User: The target is ClpA, the ATP-binding subunit of the ATP-dependent Clp protease, from Actinomycetes. How does this 78-residue minibinder sit on it?

Target: MFERFTHAARTVVVRAQEEARDLRQEPIGTQHVLLSLLADADGPVASAPALRDRHVDAAYARAEIIRRVDGGATPYRDALAEADAEDAAALKAIGIDLDAVRRAIEENFGPGALRLPRDTAPKRRGLLRRFYGSGHTPFSPRSKKVLELSLREAIRLKHNFIAPEHLMLGILREGEGLAVQILTEAGVDLARLREDVTRSLRDQAA

Starting design: DLFDRFLRLFDELDADIWDDDEFDDILDEIEDLLDDDDDDDGDGGSPWVRELVKAFALFMLEVFNPRGYRRFMRRLRQ

Predicted structure:
């Protein structure tokens, strides 16, 4: 009775957390959900002709996520919006710029300067933990919206279950996150992708 | 409404620390969501929608707090 979330969809959401952790990125953004959907190469999303025709697979998406995060583009800010903005604002209010401090330490003490005695990490862990990540990485507001929209897409399609295809539809319906930007810049036909995953759902529901 | 309650609960399930009282309070909120009154015929939707929303809420509990999920499922068996 409580298994309306398919095992595959549960796996996608859990893996998105793992992908964010492996990339050392917080919070969990729409790009991490996309990467998780593509990680199953035989899965219904990774197999979509609209993605295959543009050669968008897990390796492609991972490379784009790393490139865009290192590039400092405005879309990356959305993936960090919730907790990181609050931490950065709090530090800025007391006159601390973490990037400037890091640069000054490395300029004065060389590349190993971040190896300060981390044995005292428990006492500093609260602030840096929120800045560099915690054991429980929160979903970004936009990726939470994707999860909500995935539920709404299942309702719209009159499906009493949630599958990986609904998560992809949620990404497409949200429309503005880094996941959609990666797809758009790859030249993916988003209307065709929507049809591909919707067709996959009809085959399952039948 | 039901989605607004779900979104607030979803944010609370993302919390790092629960003590026993906070945990029981969150379980009570999940049970309230699962037992929501759908007397509002115009907006409440069908019973299958309510069941899908409950499954979504339970999944979020399972992902963010597996121990809490198992405890909650034991309460439901009673």
């Amino acid at each position: 009775m409580f298994e309306r979330f398919t095992h595959a969809a549960r796996t996608v959401v859990v893996r998105a957390q793992e992908e964010a952790r492996d990339l050392r990125q917080e919070p969990i953004g729409t790009q991490h959900v996309l990467l998780s959907l593509l990680a199953d190469a035989d899965g219904p999303v990774a197999s979509a002709p609209a993605l295959r025709d543009r050669h968008v697979d897990a390796a492609y998406a991972r490379a784009e996520i790393i490139r865009r995060v290192d590039g400092g583009a405005t879309p990356y800010r959305d993936a960090l919006a919730e907790a990181d903005a609050e931490d950065a604002a709090a530090l800025k209010a007391i006159g601390i710029d973490l990037d400037a401090v890091r640069r000054a330490i490395e300029e004065n003490f060389g590349p190993g300067a971040l190896r300060l005695p981390r044995d005292t990490a428990p006492k500093r862990r609260g602030l840096l933990r929120r800045f560099y990540g915690s054991g429980h990485t929160p979903f970004s507001p936009r990726s939470k919206k994707v999860l909500e929209l995935s539920l709404r897409e299942a309702i719209r399609l009159k499906h009493n279950f949630i599958a990986p295809e609904h998560l992809m539809l949620g990404i497409l319906r949200e429309g503005e996150g880094l996941a959609v930007q990666i797809l758009t810049e790859a030249g993916v036909d988003l209307a065709r992708l929507r049809e591909d995953v919707t067709r996959s759902l009809r085959d399952q529901a039948a | 409404d039901l989605f607004d309650r779900f979104l607030r609960l979803f944010d609370e399930l993302d919390a790092d620390i629960w003590d026993d009282d906070e945990f029981d309070d969150i379980l009570d909120e999940i049970e309230d969501l699962l037992d929501d009154d759908d007397d509002d015929d115009g907006d409440g939707g069908s019973p299958w929608v309510r069941e899908l929303v409950k499954a979504f809420a339970l999944f979020m509990l399972e992902v963010f707090n597996p121990r809490g999920y198992r405890r909650f499922m034991r309460r439901l068996r009673q």

Model: Mostly through its third helix, where L52, F56 and F59 cover a hydrophobic patch including the target's F5, V13, L147, L151 and I162. Its first helix runs alongside the target's K144 and E148. All structures and changes in binding here are computed, not measured.

User: I'm thinking about F to L at position 10, L to I at 52, F to M at 59 and F to H at 64. Worth it?

Model: Probably not; predicted binding falls sharply. The original residues all touch hydrophobic target side chains, including L147, L151, F5 and F139. No reliable binding mode emerges, so lost packing is only a guess.

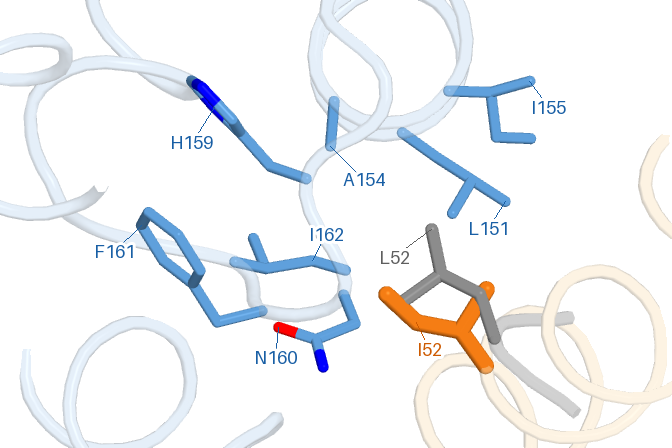
L to I at position 52, old side chain gray and new orange, with target residues including L151, F161 and I162 in blue. The close-ups each come from a single predicted structure, whose polar contacts are dashed; a bond that most other predictions lack is treated as absent in the text.

User: Does F to M at position 64 make the binder stickier?

Model: Yes, it is predicted to be stickier and becomes the running best. Methionine keeps the contact with the target's F139 and also reaches K144, perhaps because it bends where a ring cannot. The binder's D14 and V63 gain hydrogen bonds to the target.

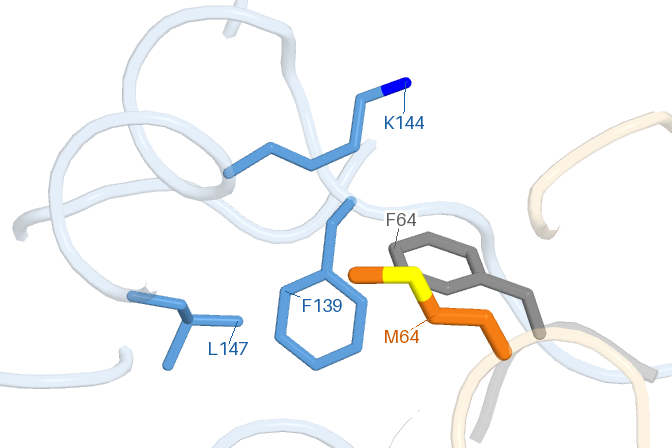
F to M at position 64, with target F139, K144 and L147.

User: Does the design with E to D at position 62 lose affinity?

Model: Yes, a loss is predicted. Both acids form a salt bridge with the target's R10, so that pairing doesn't explain it. The binder's M60 and P66 lose contact with target F5 and H136, possibly an adjustment to the shorter side chain.

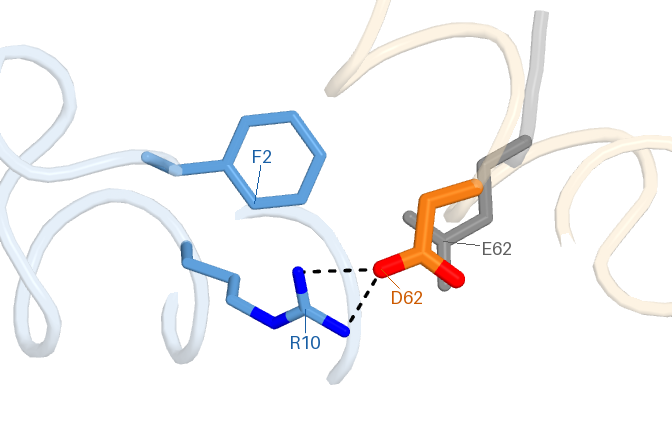
E to D at position 62, with target F2 and R10.

User: Should D to Y at position 11, V to I at 53 and A to D at 55 go into affinity maturation?

Model: Yes; together they boost predicted binding and are kept. The binder's Y11 lies against target K144, which aspartate only grazes, and hydrogen-bonds to E148. Position 55 trades the target's M1 for packing and a backbone hydrogen bond at R4, while 53 still only brushes L151. Their shares can't be separated.

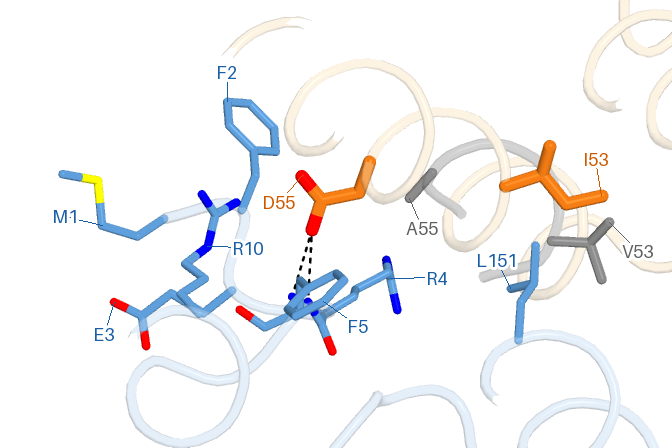
A to D at position 55 and V to I at 53, with target M1, R4 and L151.

User: Is it worth trying D to P at positions 16 and 37, E to R at 51 and E to S at 62?

Model: Probably, yes. A gain is predicted, making this the running best. The direct contacts don't explain it: the prolines hardly meet the target, serine gives up the salt bridge to target R10, and arginine puts a like charge beside target R4. New contacts from the binder's D55, F59 and M60 may compensate.

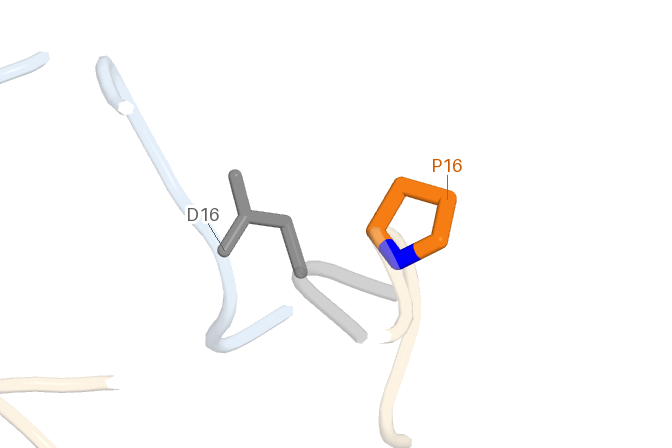
D to P at position 16, with no target residue close enough to draw.

User: Does F to E at position 23 make it stickier?

Model: No, it is modelled as about equally sticky, so the running best stands. Neither side chain at this second-helix position has a lasting target contact.

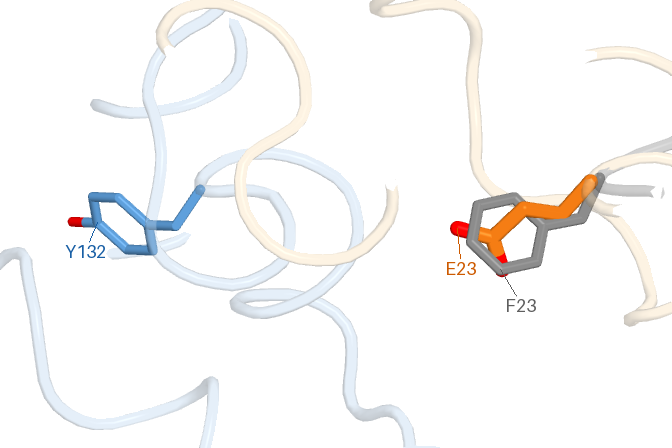
F to E at position 23, with target Y132.

User: Does pairing F to E at position 23 with D to A at 55 cost affinity?

Model: No, predicted affinity is preserved, though neither mutation is kept. Alanine still touches the target's R4 but loses F2 and the hydrogen bonds to the E3 and R4 backbone. Since the mutation at 23 is neutral alone, those bonds seem to add little, perhaps just repaying the cost of stripping water from aspartate.

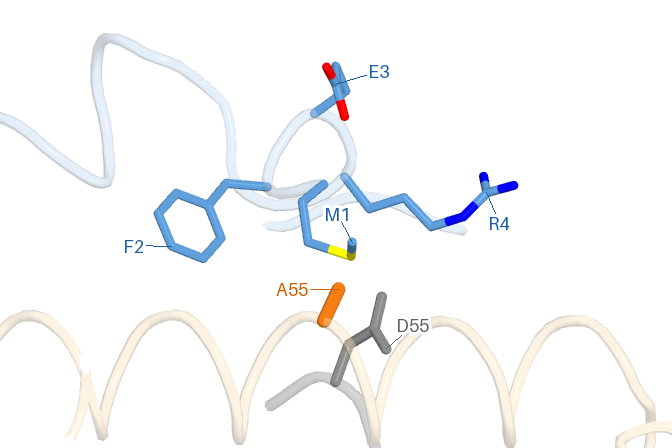
D to A at position 55, with target F2, E3 and R4.

User: Should Y to L at position 11 and F to I at 59 go into maturation?

Model: No; they severely undermine predicted binding, and the binder shifts. Leucine loses the hydrogen bond to target E148 and scarcely reaches K144. Isoleucine keeps target R10 but loses F2, F5 and V13. The reach of the rings probably matters, though either mutation could dominate.

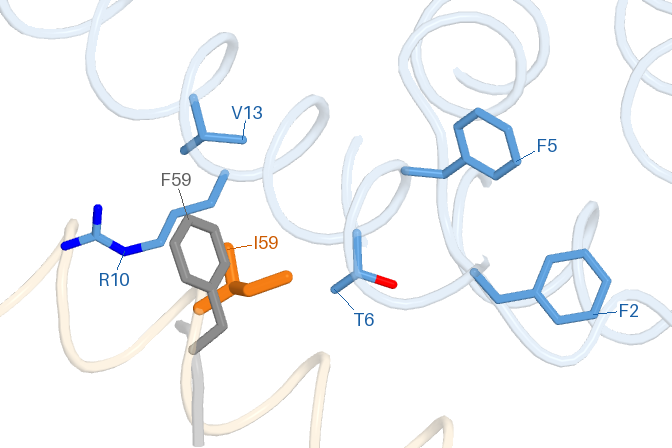
F to I at position 59, with target F2, F5, R10 and V13.

User: How about D to E at position 14 and R to Q at 67? Worth it?

Model: Not for binding; no change is expected. In the binder's loop, glutamate keeps aspartate's links to target P138, F139 and K144 and adds a hydrogen bond to H136. The binder's F10 loses target L147, possibly offsetting that. Position 67 is peripheral either way.

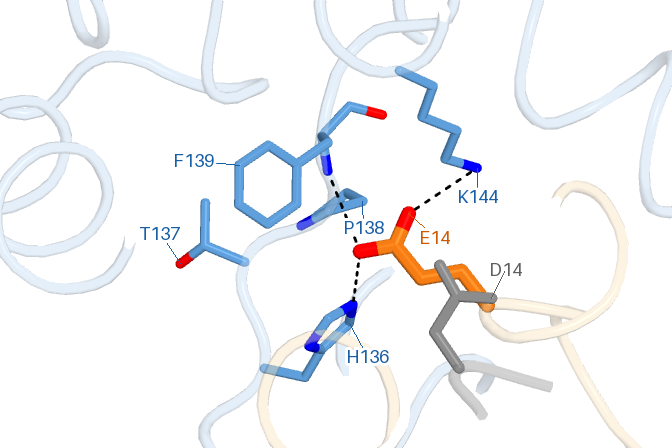
D to E at position 14, with target H136, P138, F139 and K144.

User: Is it stickier with F to E at position 23, L to I at 33, D to G at 43 and S to F at 62?

Model: No, predicted stickiness is about the same, and the running best stays. The new ring rests on the target's F2, which serine only skims, but the binder's F3 loses target I155. The other three positions have no stable target contact.

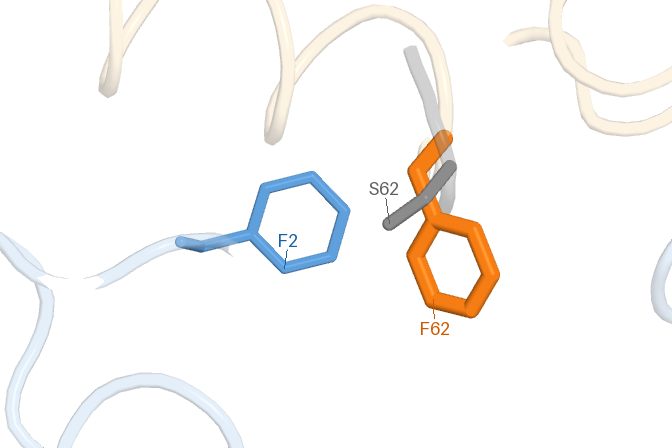
S to F at position 62, with target F2.

User: Is affinity lost with D to E at position 19, D to F at 55, V to T at 63 and M to L at 64?

Model: Yes, the predicted loss is large, and the binder moves. Phenylalanine cannot make aspartate's hydrogen bonds, but alanine is tolerated there, so bulk is a likelier problem. The more polar threonine loses target F139, leucine retains it, and position 19 stays off the interface. No single cause is isolated.

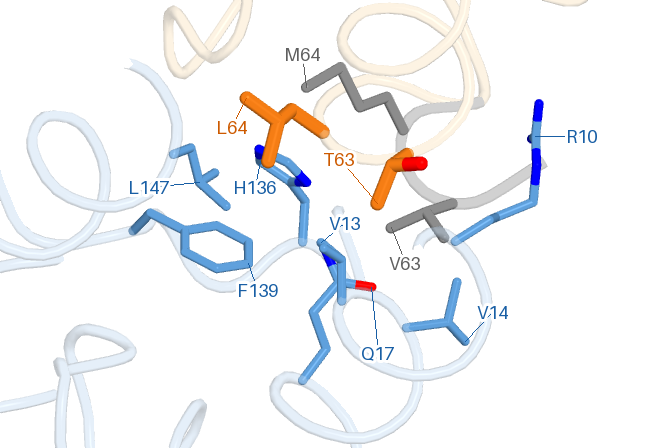
V to T at position 63 and M to L at 64, with target V13, Q17, H136 and F139.

User: Should F to L at position 3, D to T at 36 and G to N at 45 go into maturation?

Model: Yes; computed binding improves, and all three carry forward. Leucine in the first helix keeps target L151 and R152 but drops I155, and neither loop position engages the target. The binder's M64 regains target K144 while its F6 loses L151, so the contacts offer no clear explanation.

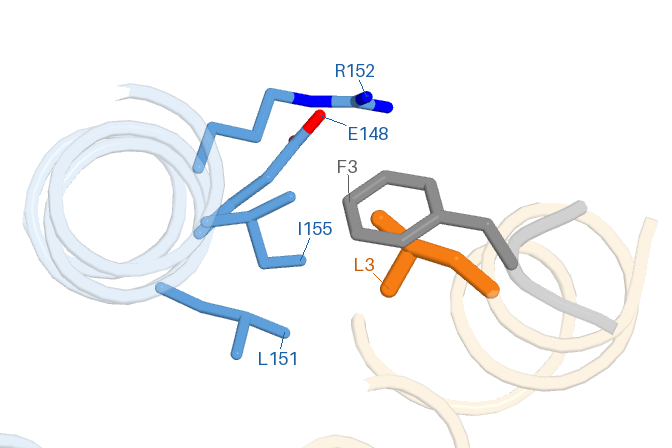
F to L at position 3, with target L151, R152 and I155.

User: I'm considering F to A at position 6 and A to L at 57. Worth it?

Model: Probably, yes. Binding is predicted to rise, giving a new running best. Neither position holds a target contact before or after, and a few contacts elsewhere disappear. Better packing between the binder's own helices is conceivable, but the interface doesn't account for the gain.

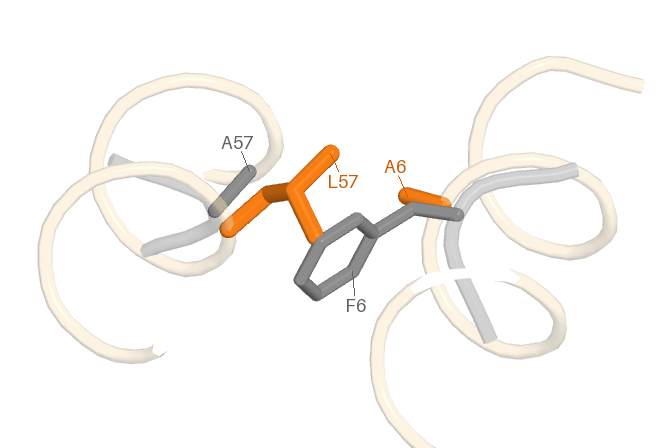
F to A at position 6 and A to L at 57, with no target residue close enough to draw.

User: Do D to W at position 14, D to Y at 55, F to M at 56 and V to Y at 63 make it stickier?

Model: No, it is predicted to be far less sticky. In the running best, D14 pairs with target K144, D55 bonds to the target's backbone, F56 fills the hydrophobic patch and V63 meets target Q17 and F139. This design can't be placed reliably, so crowding by three new rings is speculation.

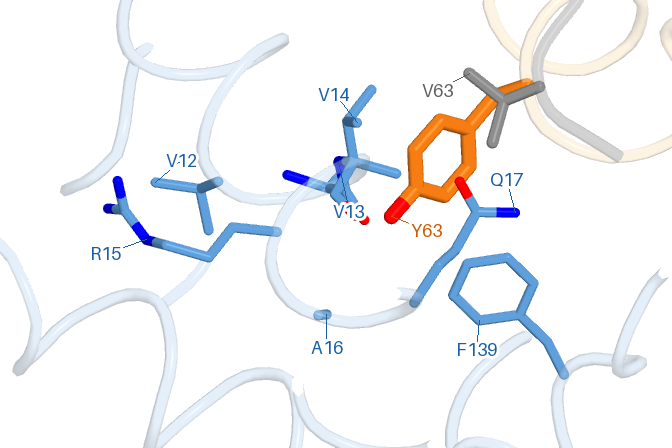
V to Y at position 63, overlaid on the running best's pose, with target V13, Q17 and F139.

User: Does it lose affinity with D to E at position 25, E to Q at 31 and V to A at 49?

Model: No, predicted affinity holds, without displacing the running best. Positions 25 and 31 lie off the interface. Alanine loses valine's contact with target I155, but the binder's L3 and W48 pick it up, which may compensate.

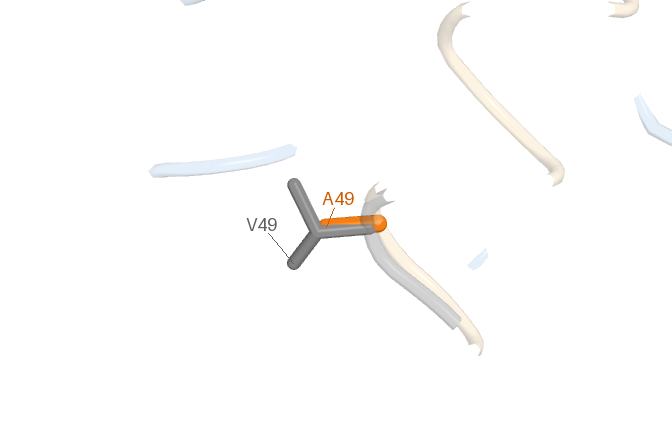
V to A at position 49, with no target residue close enough to draw.

User: Which design is best overall?

Model: The one that adds A6 and L57 to the mutations kept earlier. It is predicted to bind far better than the start, with a confidently modelled interface.

Final design: DLLDRALRLFYELDAPIWDDDEFDDILDEIEDLLDTPDDDDGDGNSPWVRRLIKDFLLFMLSVMNPRGYRRFMRRLRQ

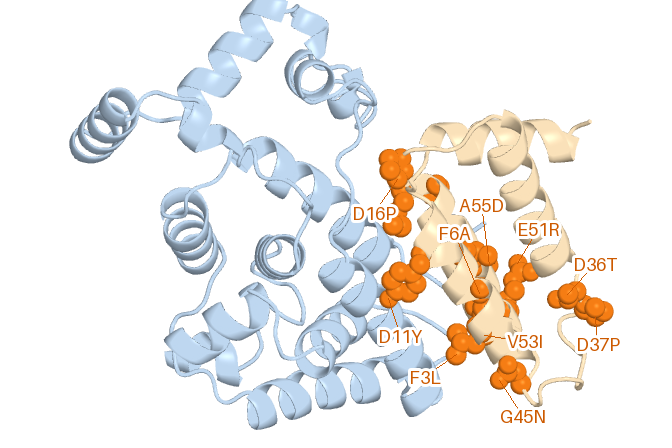
The final complex, target pale blue and binder pale orange, with mutated side chains as orange spheres.

User: What does this target want from a binder?

Model: The predictions favor a hydrophobic third-helix face: L52, F56, F59 and M60 over the target's F5, L147, L151 and I162, with compact V63 and flexible M64 against target F139. They also favor aromatic F10 and Y11 beside target K144, with the tyrosine hydrogen-bonding to E148. Only M64's benefit is shown in isolation.

Binder position 55 accepts aspartate or alanine, 14 either acid, and 62 serine or phenylalanine, though shortening glutamate to aspartate there weakens predicted binding. The predictions argue against replacing several interface aromatics at once or putting large rings at 55 and 63, although both warnings rest on combined mutations.